User: The target is a TPM domain-containing protein from candidate phyla bacteria, possibly just one domain of it: MKFSGLLLKESLKDESVLDSVKITKTEIWNNVKNAVENQPKNWTAIFFEFEGTEDEADIKAEIMSRALRGLWYLNFSGNEKIYVVFPDNKFYKYQKGDKEKRQEAIDYGLTIGIPQDQLDWGE
The starting binder is an 88-residue minibinder: SREESMRKVAEELFPAVATFRRLVEEFRRAEASEEERRELREQLIIKGEVIALRIRIALKQPGLSEEDRRGLERRRADVARIIAQLQQ

Modelled complex:
């Protein structure tokens, strides 16, 4: 099963989490206007893919959660499910189209201080 | 393929474990502030967890030789042991 996602290089405590993915595109986003005090103004967006089972994706989400700095998140999705990964051993995994779970993930991100306009993943 | 699996084991995973072990030894000998040591330990645990996941995936590859399987399993055990030590 193929998964694809997006993370910010600056969000990572340790970049070795990238050793387990295929980077498909890198973009530099300059002067990010909604960056908060603890975030830099220029971000490196990494679009990535990986293949694995759902169990392996769950493990990867756990590792990625530990690798995220505070006030950052990342997301990836497979055929049917979306992963939204937050710092400190927290992630949401839900079916595509589940508006209630999407809102729960957004609400959580807001509670930890992520600006709403950063919480804009697809699905 | 079997040939690609063998190449990945030889070229990527076994050196990655060796590098991880070297970094852990450097951490054990390093003098650093309490905060710096906490951050380094955290980073090393993440590196170890990534390697362990990559080994788990590699062990599922069809055509993996018995020798390579034993080598990967030995390294998985070593990485798990080191992670446990770092978490103490």
Where do they meet?

Advisor: The binder's second helix lies across the target's K13 and D14, in a loop, and helical residues including S16, V17, E56, I59, K60, I63, R66 and A67. All structures and effects on binding here are a model's predictions, not measurements.

User: What do V50Y and R56D do together in the binder?

Advisor: V50 rests against the target's S16 and V17, while R56 grazes its I59. The variant is predicted to bind much more weakly, with no reliable placement on the target. Tyrosine may be too bulky, and aspartate may repel nearby acidic residues, but the effects cannot be separated.

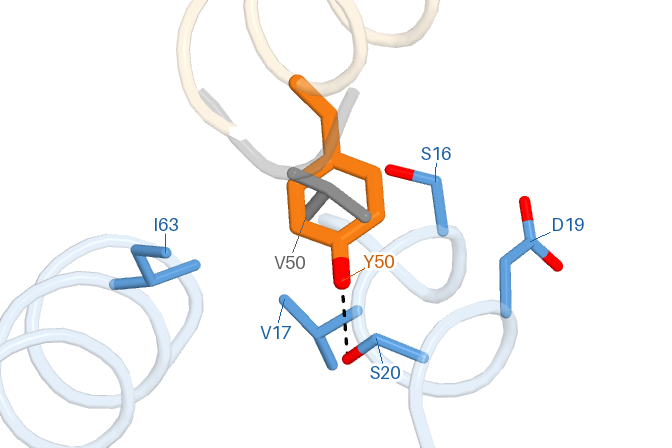
V50Y near the target's S16, V17 and I63, with the old side chain gray, the new one orange and target residues blue. Throughout, dashed lines are the polar contacts of just the one model drawn; the text goes by what most predictions agree on, which may be fewer bonds.

User: What about Q43N?

Advisor: Q43 touches the target's D14 and hydrogen-bonds to its K13 backbone. Predicted affinity is essentially unchanged. The shorter asparagine keeps only the D14 contact, and the binder's E42 loses its salt bridge to K13, so those links to K13 seem dispensable. The starting design remains the running best.

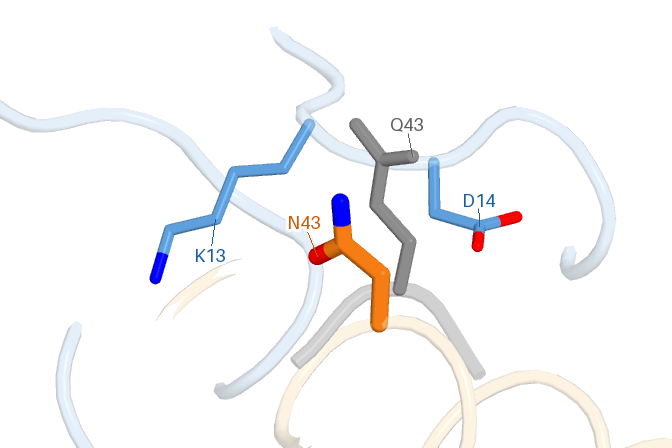
Q43N beside the target's K13 and D14.

User: And V50Y with R54T?

Advisor: V50 sits on the target's S16 and V17, and R54 brushes its D19 and S20. Predicted affinity falls sharply, and no dependable complex emerges. Tyrosine at 50 is the shared suspect in both pairs, though it never appears alone.

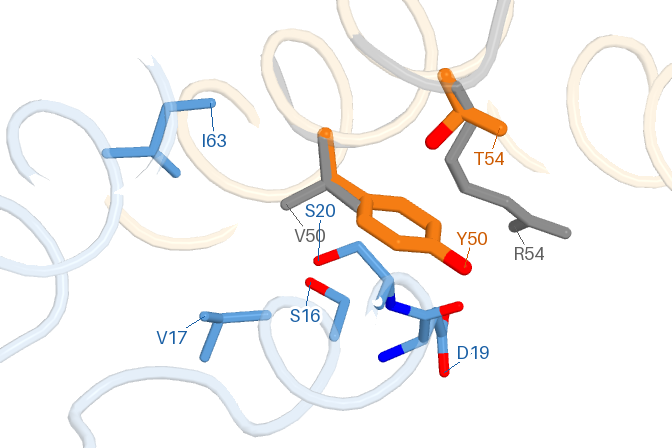
V50Y and R54T, overlaid on the earlier pose, near the target's S16, V17, D19 and S20.

User: How does K60H fare?

Advisor: The binder's K60 forms a salt bridge with the target's E56. This variant is predicted to bind more weakly. Histidine hydrogen-bonds to E56 instead, and although the binder's R54 gains contact with S20, some contacts with K13 go. A mostly neutral ring probably suits the carboxylate less well than a charged lysine.

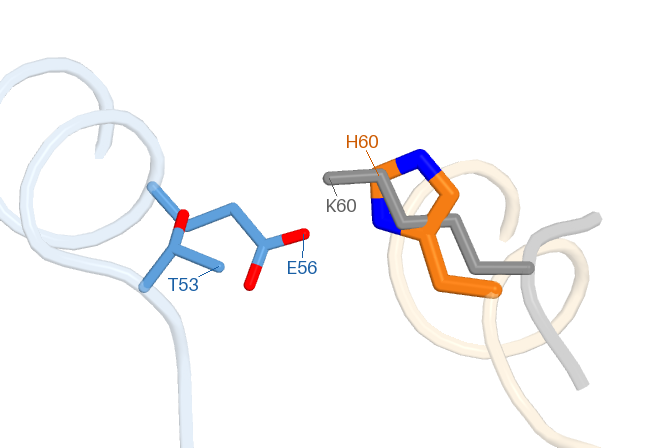
K60H beside the target's T53 and E56.

User: What happens with V50Q?

Advisor: It replaces the valine lying on the target's S16 and V17. Predicted affinity drops steeply, and the binder's position becomes uncertain. This lone substitution suggests that the spot needs a compact, nonpolar side chain.

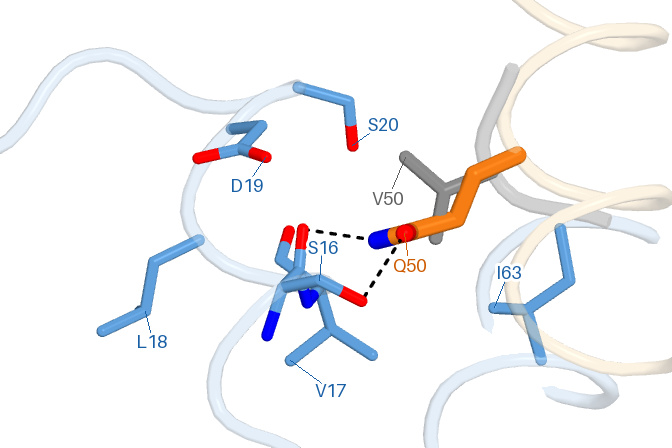
V50Q among the target's S16, V17 and I63.

User: And Q43T?

Advisor: Q43, again, touches the target's D14 and bonds to the K13 backbone. The variant is predicted to bind more tightly and becomes the running best. Threonine keeps the D14 contact without the hydrogen bond, and the binder's R54 now leans on D19. These contacts do not clearly explain the gain.

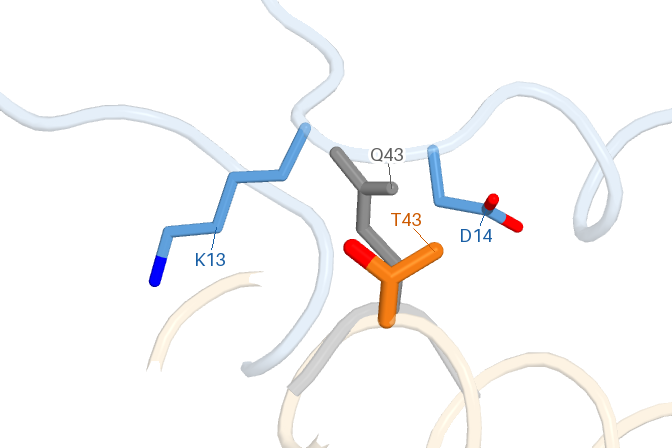
Q43T beside the target's K13 and D14.

User: What about I46L with E49F?

Advisor: I46 nestles against the target's D14, R66 and A67, while E49 touches I63 and forms a salt bridge with R66. The pair is predicted to bind far more weakly. Leucine meets D14, I63 and A67, and phenylalanine lies on I63 and R66 but offers no countercharge. The binder also loses the E42 salt bridge to K13 and K47's packing on D14. Either the missing charge or the altered shape could be responsible.

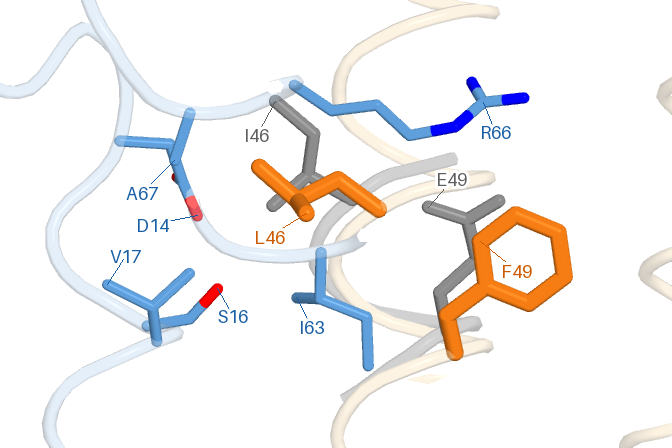
I46L and E49F near the target's D14, I63, R66 and A67.

User: What does R56Y do?

Advisor: The binder's R56 only skims the target's D55, E56 and I59. Predicted affinity rises, so this variant takes over as the running best. Tyrosine hydrogen-bonds to D55 and rests against E56. Its rigid ring and hydroxyl probably engage this edge more steadily than a flexible arginine does.

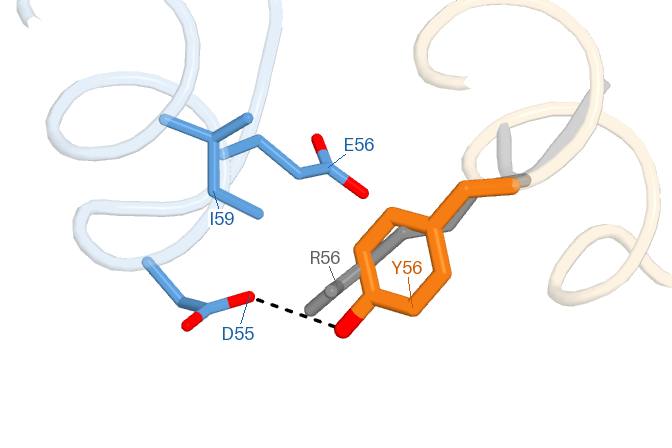
R56Y beside the target's D55, E56 and I59.

User: And I46H?

Advisor: I46 is in contact with the target's D14 and A67. With histidine, the binder is predicted to bind much more weakly and finds no convincing position. A flat, polar ring likely fits poorly where a branched hydrocarbon sat.

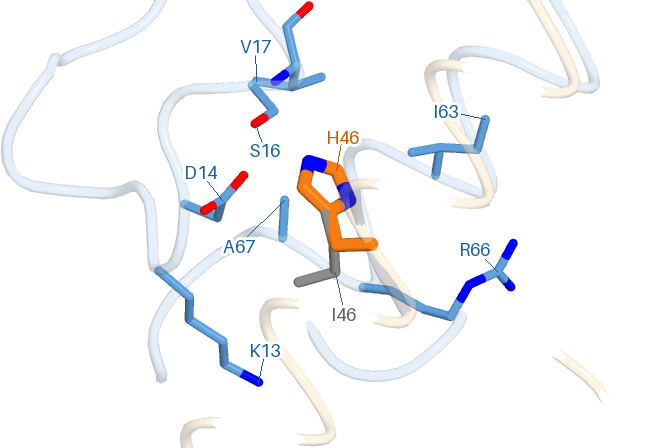
I46H, overlaid on the earlier pose, near the target's D14 and A67.

User: How about P15A with T43R?

Advisor: P15, in the binder's first helix, has no lasting contact with the target, and T43 touches D14. The variant is predicted to bind more tightly and is the new running best. A15 also makes no lasting contact, while R43 adds a salt bridge to D14. The binder's I46 gains contact with K13, and its K47 loses a hydrogen bond to S16. The charge pairing may help, as may removing a proline from a helix, but neither is tested alone.

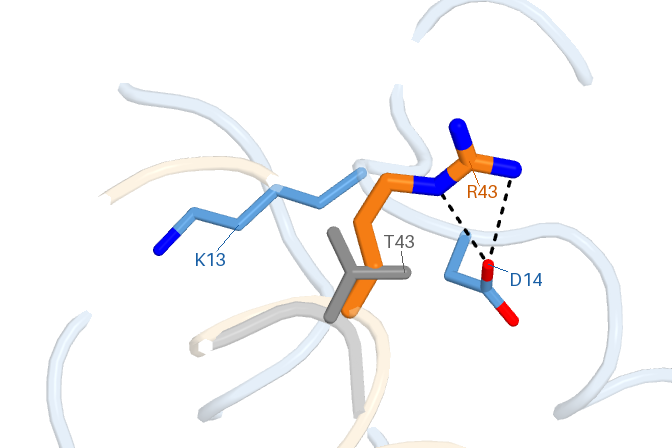
T43R beside the target's K13 and D14.

User: What comes of I57E?

Advisor: I57 leans on the target's E56. Predicted affinity falls. Salt bridges form from glutamate to the target's K60 and from the binder's R54 to D19. However, the binder's L53 loses its packing on I59 and K60, and Y56 its hydrogen bond to D55. The new charge pairs apparently do not repay the disturbed fit.

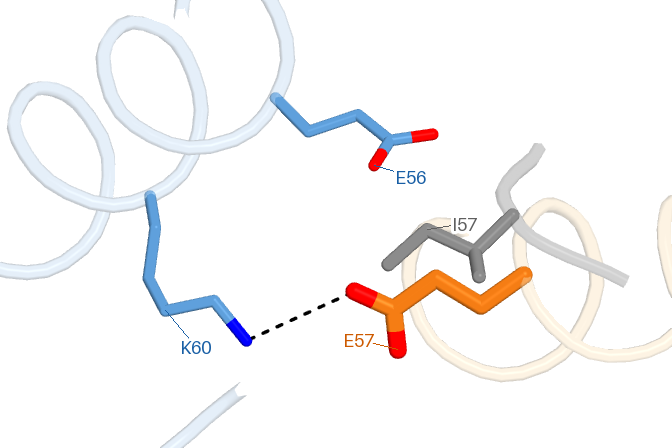
I57E near the target's E56 and K60.

User: And I46F?

Advisor: I46 now touches the target's K13, D14 and A67. The variant is predicted to bind far more weakly, without a trustworthy binding arrangement. Phenylalanine is nonpolar too, so size or shape probably matters here as well.

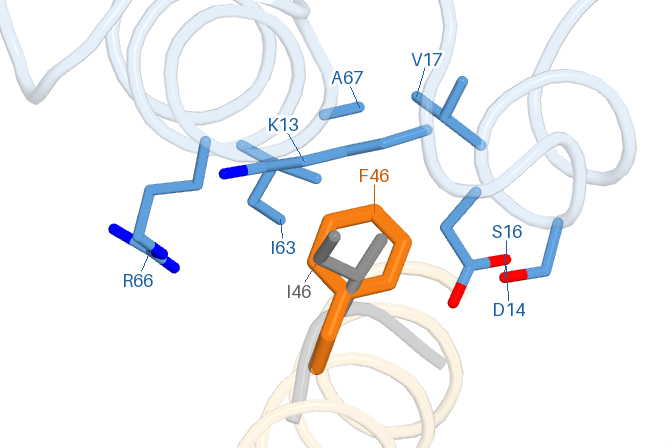
I46F among the target's K13, D14 and A67.

User: What about K60Y?

Advisor: The binder's K60 pairs with the target's E56. With tyrosine there, predicted affinity falls. The ring makes no consistent target contact, and the binder's Y56 loses its bond to D55. As with histidine, the missing positive charge is the likely cost.

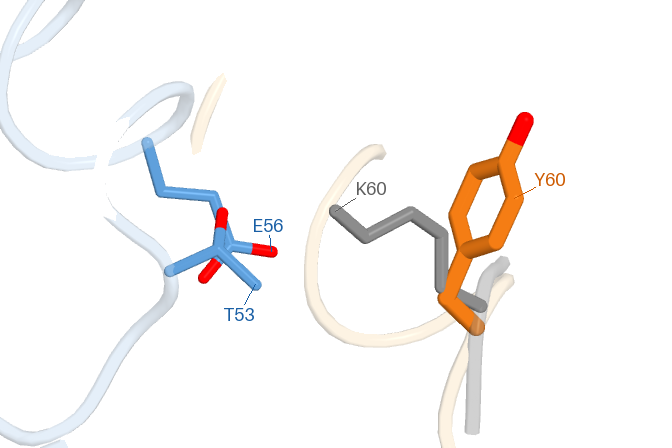
K60Y beside the target's T53 and E56.

User: How does L53F do?

Advisor: L53 lies on the target's I59, K60 and I63. Predicted affinity holds about level, so the running best stands. Phenylalanine keeps those contacts and adds E56, while the binder's Y56 lets go of D55 and E56. The gain and loss may cancel.

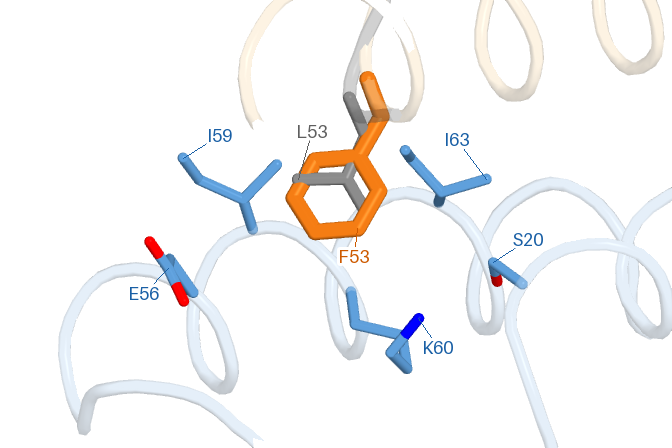
L53F against the target's E56, I59, K60 and I63.

User: And I46L with L53I?

Advisor: I46 meets the target's K13, D14 and A67, and L53 meets I59, K60 and I63. Predicted affinity plunges, and the complex is no longer well defined. Both substitutions only move a branch point, which suggests that exact shape matters at one position or both.

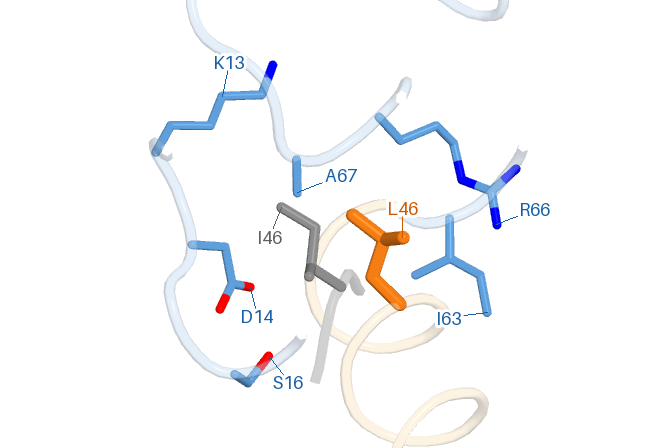
I46L near the target's K13, D14 and A67.

User: What does I46E do?

Advisor: It removes the isoleucine packed against the target's K13, D14 and A67. The variant is predicted to bind much more weakly, with no credible placement. Glutamate would put a negative charge beside D14 and give up nonpolar packing.

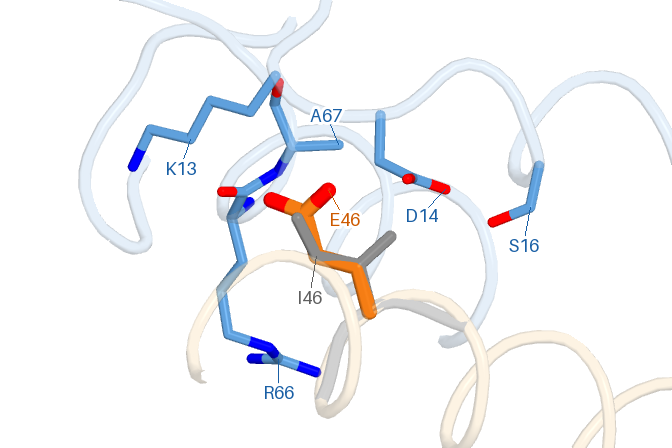
I46E, overlaid on the earlier pose, near the target's K13, D14 and A67.

User: And I46R?

Advisor: The same I46 contacts with K13, D14 and A67 are at stake. Predicted affinity falls steeply, again leaving the binder's position unresolved. With neither charge tolerated, the position probably depends on a snug nonpolar fit.

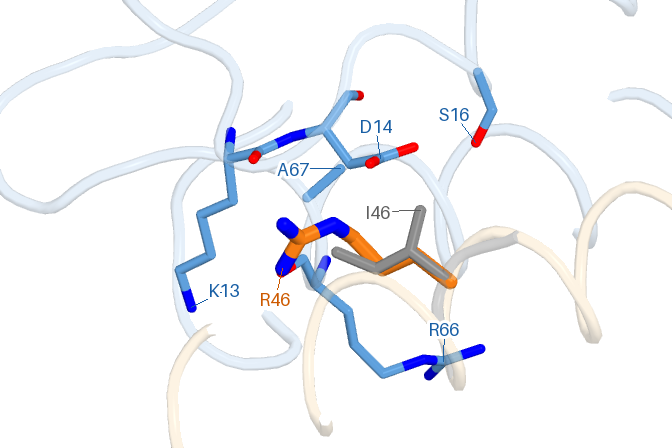
I46R, overlaid on the earlier pose, near the target's K13, D14 and R66.

User: Which design is best overall?

Advisor: The one carrying P15A, Q43R and R56Y relative to the start. It is predicted to bind much more tightly than the starting design, with a confidently modelled interface: SREESMRKVAEELFAAVATFRRLVEEFRRAEASEEERRELRERLIIKGEVIALRIYIALKQPGLSEEDRRGLERRRADVARIIAQLQQ

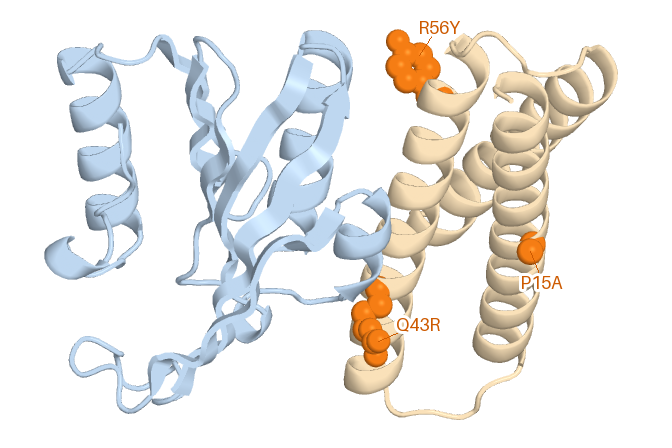
The final complex, with the target pale blue, the binder pale orange and side chains that differ from the start as orange spheres.

User: What does this target want from a binder?

Advisor: The predictions favor a nonpolar stripe along the binder's second helix: I46 against the target's K13, D14 and A67, V50 against S16 and V17, and leucine or phenylalanine at 53 against I59, K60 and I63. Around it they favor complementary polar groups: the binder's K60 for the target's E56, and Y56 for D55. The best design also pairs R43 and K47 with D14, and E49 with R66, though their separate contributions are untested.

The predictions argue against rings or charges at binder position 46, larger polar side chains at 50, losing the positive charge at 60, and gaining a salt bridge at 57 at the expense of neighboring packing.